# Shaping a Nanobody Against a Cyclophilin-Like Domain

The target was a cyclophilin-like domain-containing protein.

Target sequence: MELRLTIGDTVLTGSLVDNTTSHDFRALLPLTVTLRDYEETEKVCDLPRRLSTDDASTGLNPEVGDITYYAPWGNLAIFYRDFDYASGLVKLGHIDSGIRLFENATEEFTVTIDLVDEPTS

Starting nanobody, numbered sequentially: QVQLVESGGGLVQAGGSLRLSCAASGFTSSLIAMAWFRRAPGKEREFVAAINLRDGFTFYTDSVKGRFTISRDHAKNTVSLQMNSLRPEDTAVYYCATSTRGIRYDYWGQGTRVTVSA

Co-folded model of the target and the binder:
Amino acid sequence: MELRLTIGDTVLTGSLVDNTTSHDFRALLPLTVTLRDYEETEKVCDLPRRLSTDDASTGLNPEVGDITYYAPWGNLAIFYRDFDYASGLVKLGHIDSGIRLFENATEEFTVTIDLVDEPTS
Amino acid sequence: QVQLVESGGGLVQAGGSLRLSCAASGFTSSLIAMAWFRRAPGKEREFVAAINLRDGFTFYTDSVKGRFTISRDHAKNTVSLQMNSLRPEDTAVYYCATSTRGIRYDYWGQGTRVTVSA
């Protein structure tokens, strides 16, 4: 449920939503990726494989902090600004604290994403 | 210069089929995905289907699943939309769209009209 994102010495926290796609993303963790800026609204990276989108909505309007998966391209996108409606975009989770680091970063950077939550089932 | 050219639109009776094609030219880098959108009279443009040109992954809006099939010709950056079991509700101008960057569809064709008569 709870995520930890580590960038160098900095640790950010976030959370996963409860859907089929986010569960499949969880199965990739721990994951180390290089994020790069896209159009000053989001940071993007490829994933090692595609995620299941069986129950994905047809799209959404991303909001600041959203962790998303874009099904047609098979990539991860983390938004630090709001963006217009995007068909095929699936919400995976949200960064609860520290999103400003993404806004301030001008160069590519490596992040390690890990699951922190213990199951509560 | 980047161009998208749709073809294959026309008039068809309900239950019939049409095949749309879209060719992309003028790109200096490999396209990642191509998509079809449609705009019905009095409605906003809506997503229909997309295909990843690299690995062939397809994604469809719910209302067309099982009836429409998007496919690719990797040699020419061309995609087709096979539309079967057409309904009057499928009547729209169908637009081809693509992007070489990110989740935005920055390049759009002029559209091809599909009319499905009862």

None of these binders was made or assayed; all structures and binding effects are predictions.

## Around target Pro72 and Trp73

The first mutant changed binder alanine 50 to valine and glycine 102 to alanine. Ala50 had rested against target Pro72, while Gly102 had grazed target Tyr38 and Trp73. With these changes, recognition was predicted to continue essentially unaltered. Val50 still met Pro72, and Ala102 made backbone hydrogen bonds to both aromatic residues, but binder Ala33 lost Trp73. Gains and losses may have balanced, and the starting design remained the current lead.

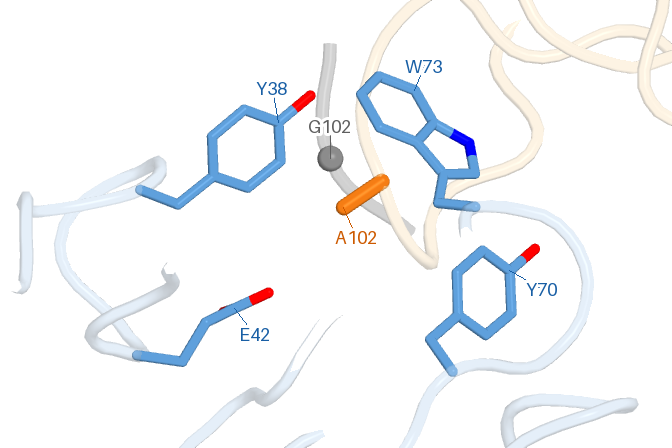
Glycine 102 to alanine, with the old side chain gray, the new one orange, and target Tyr38, Glu42, Tyr70 and Trp73 blue. The close-ups each come from a single predicted structure, whose polar contacts are dashed; the text follows the consensus of the predictions, so the two can differ.

Changing aspartate 55 to tyrosine and serine 99 to glycine replaced a salt-bridge partner of target Arg50 and a neighbor of target Trp73. With both in place, the binder was predicted to underperform the current lead. No reliable complex emerged, and either loss could have been responsible.

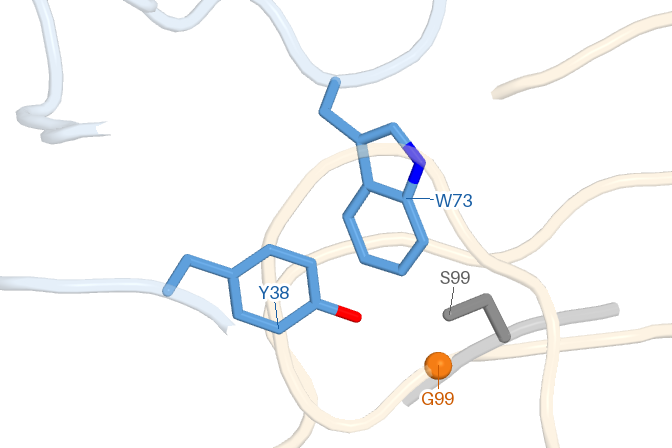
Serine 99 to glycine, beside target Tyr38 and Trp73.

In CDR1, isoleucine 32 to tyrosine altered another neighbor of target Trp73. Adding this change was expected to make little difference to binding. Tyr32 kept that contact and hydrogen-bonded to target Asp46, perhaps merely replacing bonds to water. It was not retained.

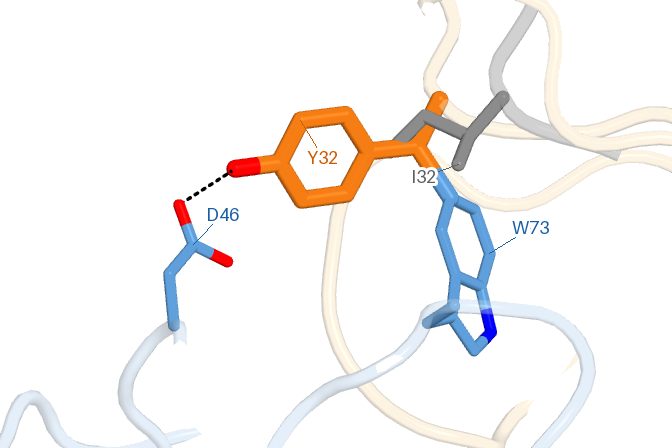
Isoleucine 32 to tyrosine, beside target Asp46 and Trp73.

In CDR2, asparagine 52 to phenylalanine replaced an amide hydrogen-bonded to the backbone of target Pro72. The change was expected to lower affinity. The binder could not be placed with confidence, possibly because the ring was bulky and unable to supply that bond.

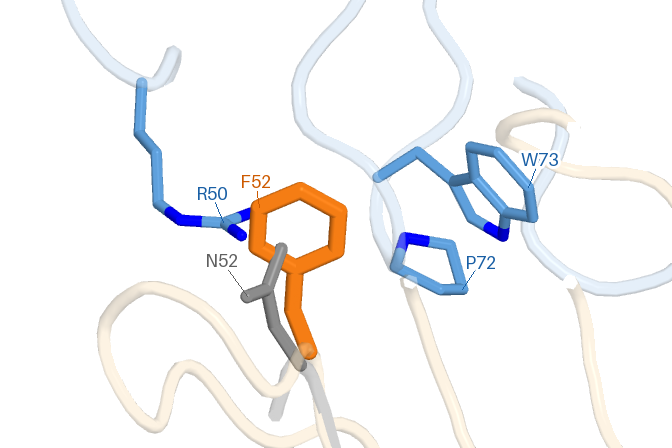
Asparagine 52 to phenylalanine, overlaid on the earlier design's pose, near target Arg50, Pro72 and Trp73.

## CDR3 and target Tyr70

The next mutant combined glycine 102 to leucine with tyrosine 105 to isoleucine. Gly102 had brushed target Tyr38 and Trp73, and Tyr105 had hydrogen-bonded to target Tyr70. This binder underperformed the current lead in the predictions. Its placement was uncertain; crowding at 102 or loss of the ring at 105 might have been the cause.

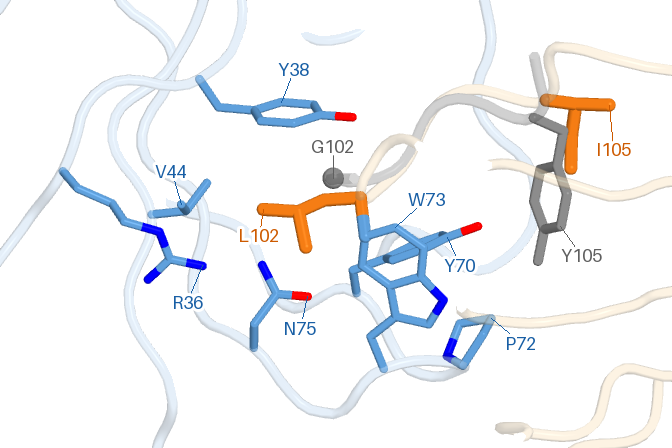
Glycine 102 to leucine and tyrosine 105 to isoleucine, near target Tyr38, Tyr70 and Trp73.

Isoleucine 103 to threonine came with tyrosine 105 to tryptophan. Ile103 had occupied a hydrophobic pocket of target Tyr70, Phe79, Phe83 and Leu89, with Tyr105 bonded to Tyr70. Computed affinity decreased relative to the current lead. No dependable arrangement was found. A hydroxyl in the pocket or the larger ring could each have interfered.

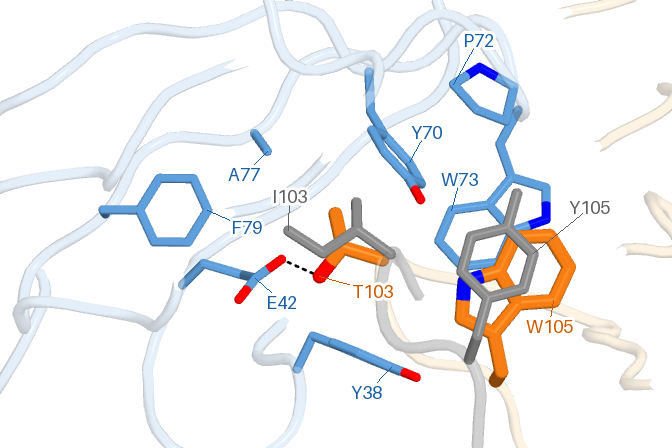
Isoleucine 103 to threonine and tyrosine 105 to tryptophan, near target Tyr70, Trp73 and Phe79.

## The flanks of target Trp73

Alanine 33 to glycine removed a CDR1 methyl group that had pressed against target Trp73. Recognition was predicted to improve greatly, and this mutant became the current lead. Gly33 scarcely reached the ring, but binder Ala50 now met Trp73, binder Phe57 met target Pro72, and binder Arg54 formed a salt bridge with target Asp46. The extra room probably let CDR2 settle closer.

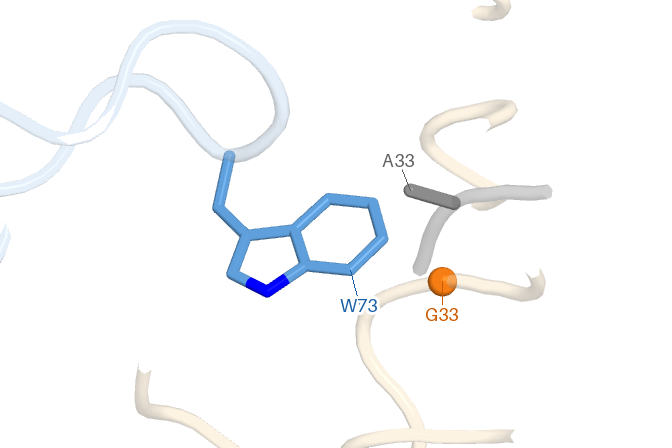
Alanine 33 to glycine, beside target Trp73.

Serine 99 to asparagine enlarged a CDR3 side chain lying against target Trp73. With it in place, the binder was predicted to outperform the current lead, and the change was carried forward. Asn99 hydrogen-bonded to Trp73 and also touched target Tyr38, suggesting that the longer amide reached partners that serine could not.

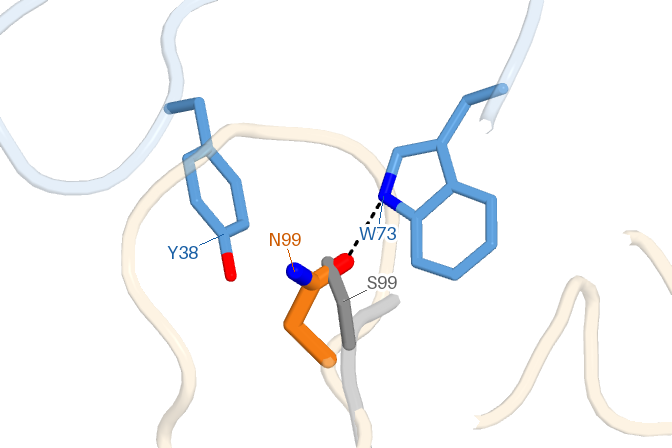
Serine 99 to asparagine, beside target Tyr38 and Trp73.

## The hydrophobic pocket and its rim

Isoleucine 103 to leucine reshaped the binder's pocket residue, which by now also touched target Ala86 and made a backbone hydrogen bond to target Glu42. Adding this change was expected to make binding much weaker. Of those partners, Leu103 kept only target Tyr70. Leucine branches farther from the backbone, so shape apparently mattered as well as hydrophobicity.

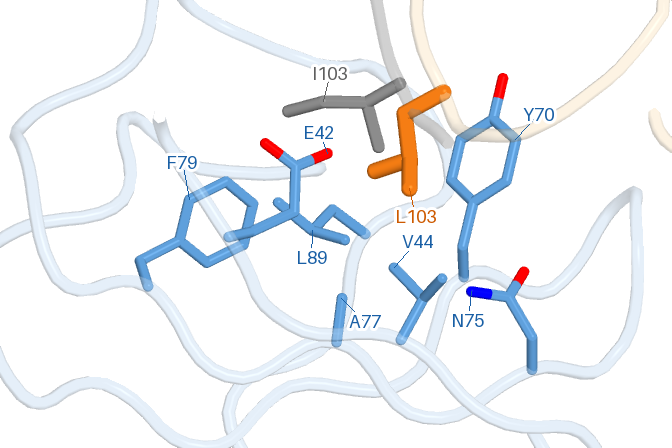
Isoleucine 103 to leucine, near target Glu42, Tyr70, Phe79 and Leu89.

Arginine 101 to isoleucine replaced a residue lying against target Val44 and the like-charged Arg36, with its backbone bonded to target Asn75. The change was expected to lower affinity. Ile101 kept these contacts without the repulsion and added target Tyr38, but binder Asn99 lost target Trp73. The branched side chain may have displaced the loop.

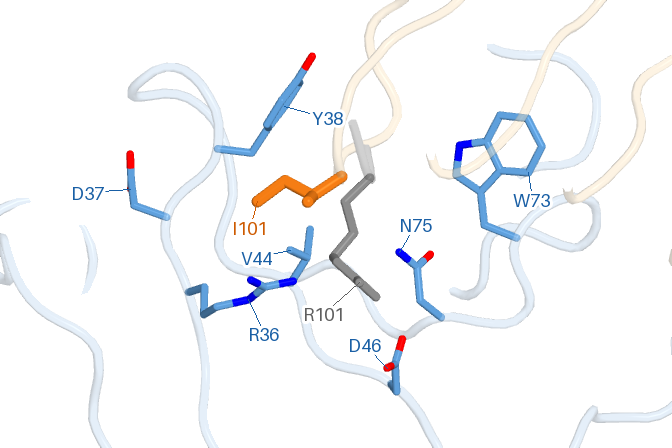
Arginine 101 to isoleucine, near target Arg36, Tyr38, Val44 and Asn75.

Arginine 101 to lysine preserved the positive charge at that site beside target Arg36, Val44 and Asn75. The binder bearing it fell far below the current lead in the predictions. Lys101 touched only target Tyr38, while binder Ile103 and Arg104 lost their hydrogen bonds to target Glu42 and Thr41. Again, the loop seemed to have shifted.

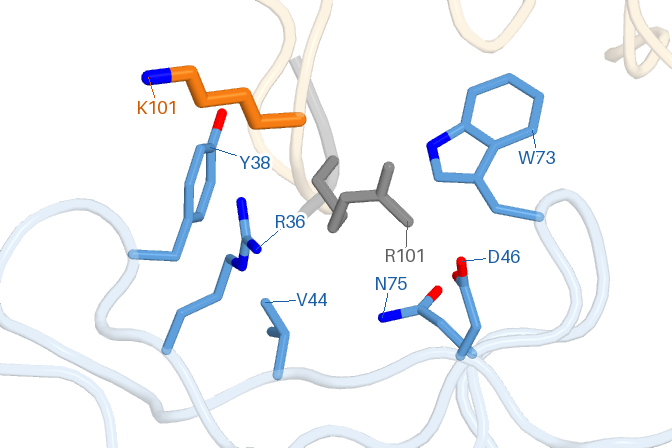
Arginine 101 to lysine, near target Arg36, Tyr38, Val44 and Asn75.

Tyrosine 105 to phenylalanine removed the hydroxyl bonded to target Tyr70 from a ring resting on target Trp73. Predicted affinity was roughly maintained, and the current lead stood. Phe105 still lay against Trp73, implying that the ring contributed more than the hydrogen bond.

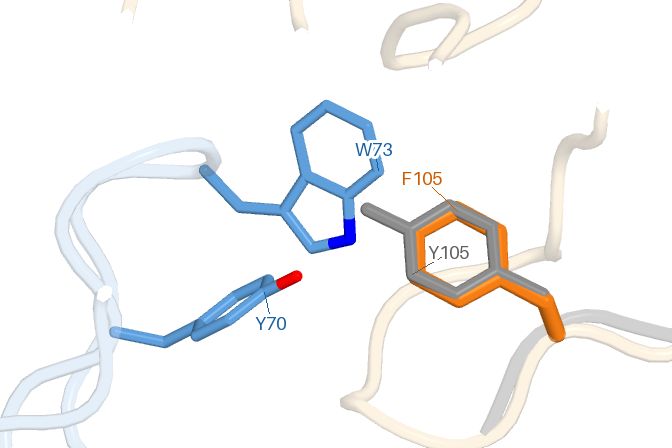
Tyrosine 105 to phenylalanine, beside target Tyr70 and Trp73.

## The target loops bearing Pro72 and Ser87

In CDR2, phenylalanine 59 to histidine altered a ring touching target Thr58, Ala71, Pro72, Ser87 and Gly88. Recognition was predicted to deteriorate. His59 hydrogen-bonded to Ser87 and the Gly88 backbone but lost Thr58 and Ala71. The polar bonds apparently did not repay the lost packing.

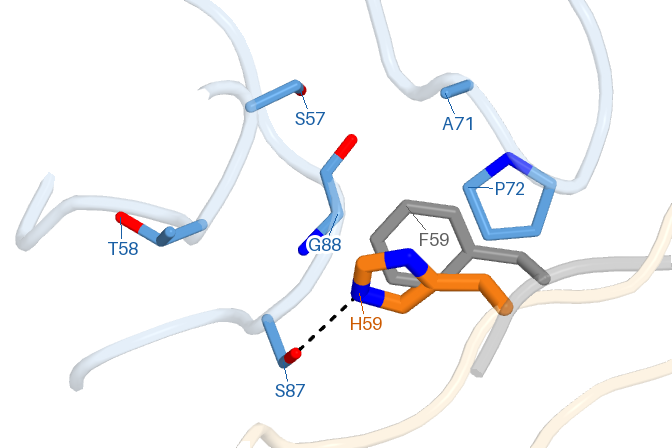
Phenylalanine 59 to histidine, near target Thr58, Ala71, Pro72, Ser87 and Gly88.

Alanine 50 to glycine and asparagine 99 to glycine removed, respectively, side chains touching target Pro72 and target Tyr38 and Trp73. With both in place, the binder was predicted to trail the current lead by a wide margin. Neither glycine held a lasting contact, and CDR3 lost backbone bonds to target Asn75 and Glu42. Reduced packing and added flexibility at either site could have contributed.

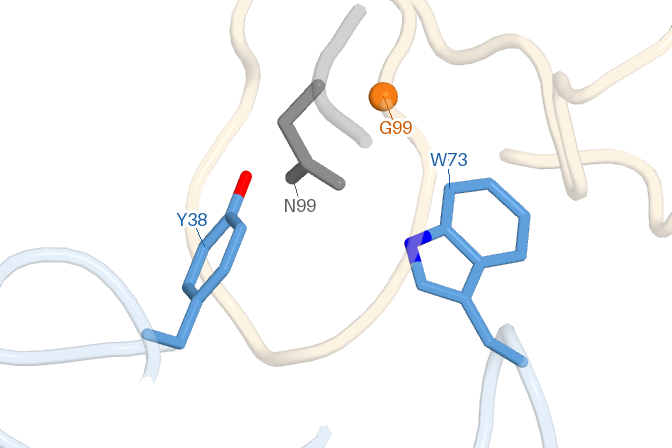
Asparagine 99 to glycine, beside target Tyr38 and Trp73.

Asparagine 52 to isoleucine replaced the amide bonded to the backbone of target Pro72. Adding this change was expected to weaken binding greatly. Ile52 met target Trp73, while binder Ala50 and Phe57 both lost Pro72. As with phenylalanine, a larger nonpolar group seemed to unseat CDR2.

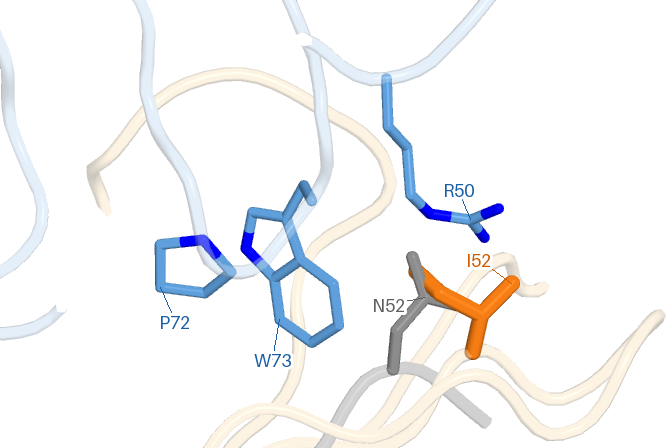
Asparagine 52 to isoleucine, near target Arg50, Pro72 and Trp73.

## CDR3 along the target's strands

Tyrosine 105 to tryptophan, this time alone, enlarged the ring contacting target Tyr70 and Trp73. The change was expected to lower affinity sharply. Trp105 kept both interactions, so its own contacts did not explain the result. Binder Ile103 lost its bond to target Glu42, hinting that the bulk moved the loop.

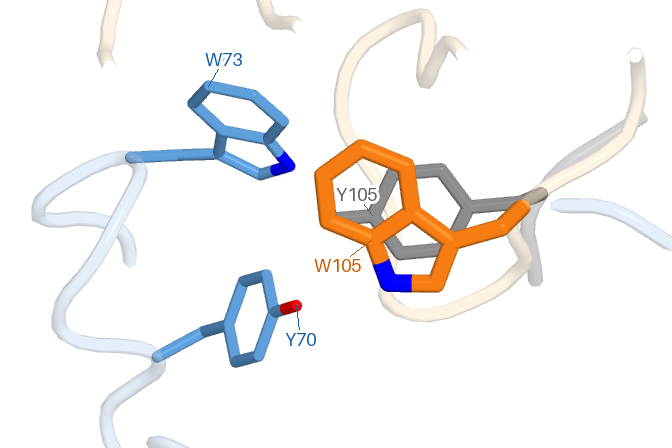
Tyrosine 105 to tryptophan, beside target Tyr70 and Trp73.

Arginine 101 to glycine came with isoleucine 103 to valine. Arg101 had lain against target Arg36 and Val44, and Ile103 had filled the pocket. This binder outperformed the current lead in the predictions and replaced it. Gly101 kept the backbone bond to target Asn75, Val103 kept all of isoleucine's contacts, and binder Thr100 gained a backbone bond to Arg36. Relieving repulsion while preserving the loop's fit may have helped, though neither change was tried alone.

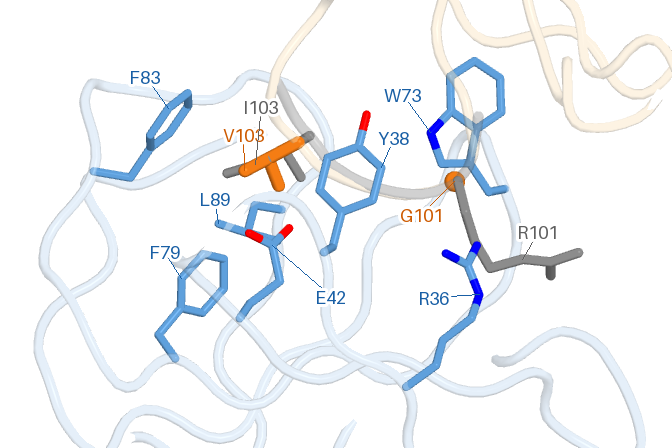
Arginine 101 to glycine and isoleucine 103 to valine, near target Arg36, Glu42, Phe79, Phe83 and Leu89.

Glycine 102 to valine added a side chain where the binder's backbone bonded to target Trp73. Computed affinity decreased steeply relative to the current lead. Val102 kept that bond and touched target Val44, Tyr70 and Asn75, but binder Arg54, Thr100 and Val103 lost target Asp46, Arg36 and Ala86, respectively. The added bulk probably acted as a wedge.

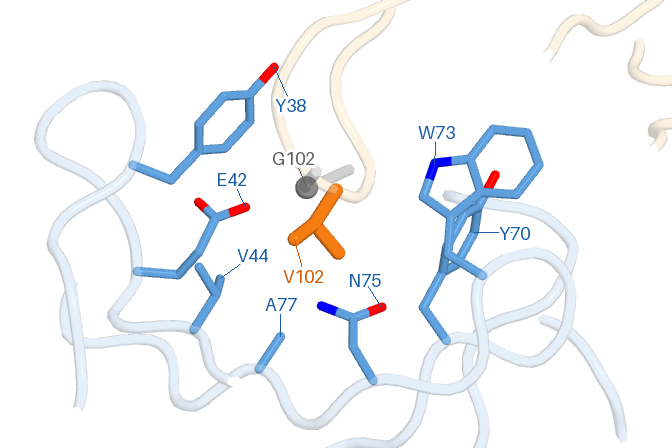
Glycine 102 to valine, near target Val44, Tyr70, Trp73 and Asn75.

## The interface as a whole

The best design carried alanine 33 to glycine, serine 99 to asparagine, arginine 101 to glycine and isoleucine 103 to valine. It was predicted to far outperform the starting nanobody, and its interface was modelled with confidence.

Final sequence: QVQLVESGGGLVQAGGSLRLSCAASGFTSSLIGMAWFRRAPGKEREFVAAINLRDGFTFYTDSVKGRFTISRDHAKNTVSLQMNSLRPEDTAVYYCATNTGGVRYDYWGQGTRVTVSA

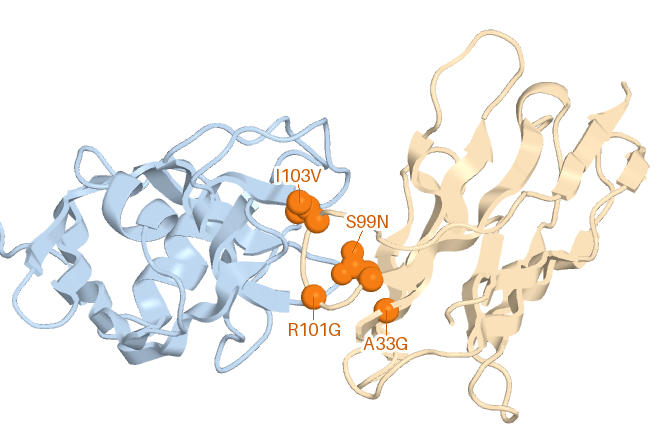
The final complex, with the target pale blue, the binder pale orange, and side chains differing from the start as orange spheres.

The predictions favored a hydrophobic, beta-branched residue at binder position 103, valine or isoleucine, in the pocket of target Tyr70, Phe79, Phe83, Ala86 and Leu89. Around target Trp73, they favored glycine at binder position 33, asparagine at 99, and tyrosine or phenylalanine at 105. Glycines at 101 and 102 suited a CDR3 that bonded largely through its backbone. In CDR2, Asn52 and Phe59 were preferred near target Pro72, while binder Arg54 and Asp55 paired with target Asp46 and Arg50.

The predictions disfavored large nonpolar residues at binder positions 52 and 102, histidine at 59, isoleucine or lysine at 101, leucine at 103, tryptophan at 105, and glycine at 50 and 99 together. Overall, they favored leaving room for the loops to seat over adding bulk to gain contacts.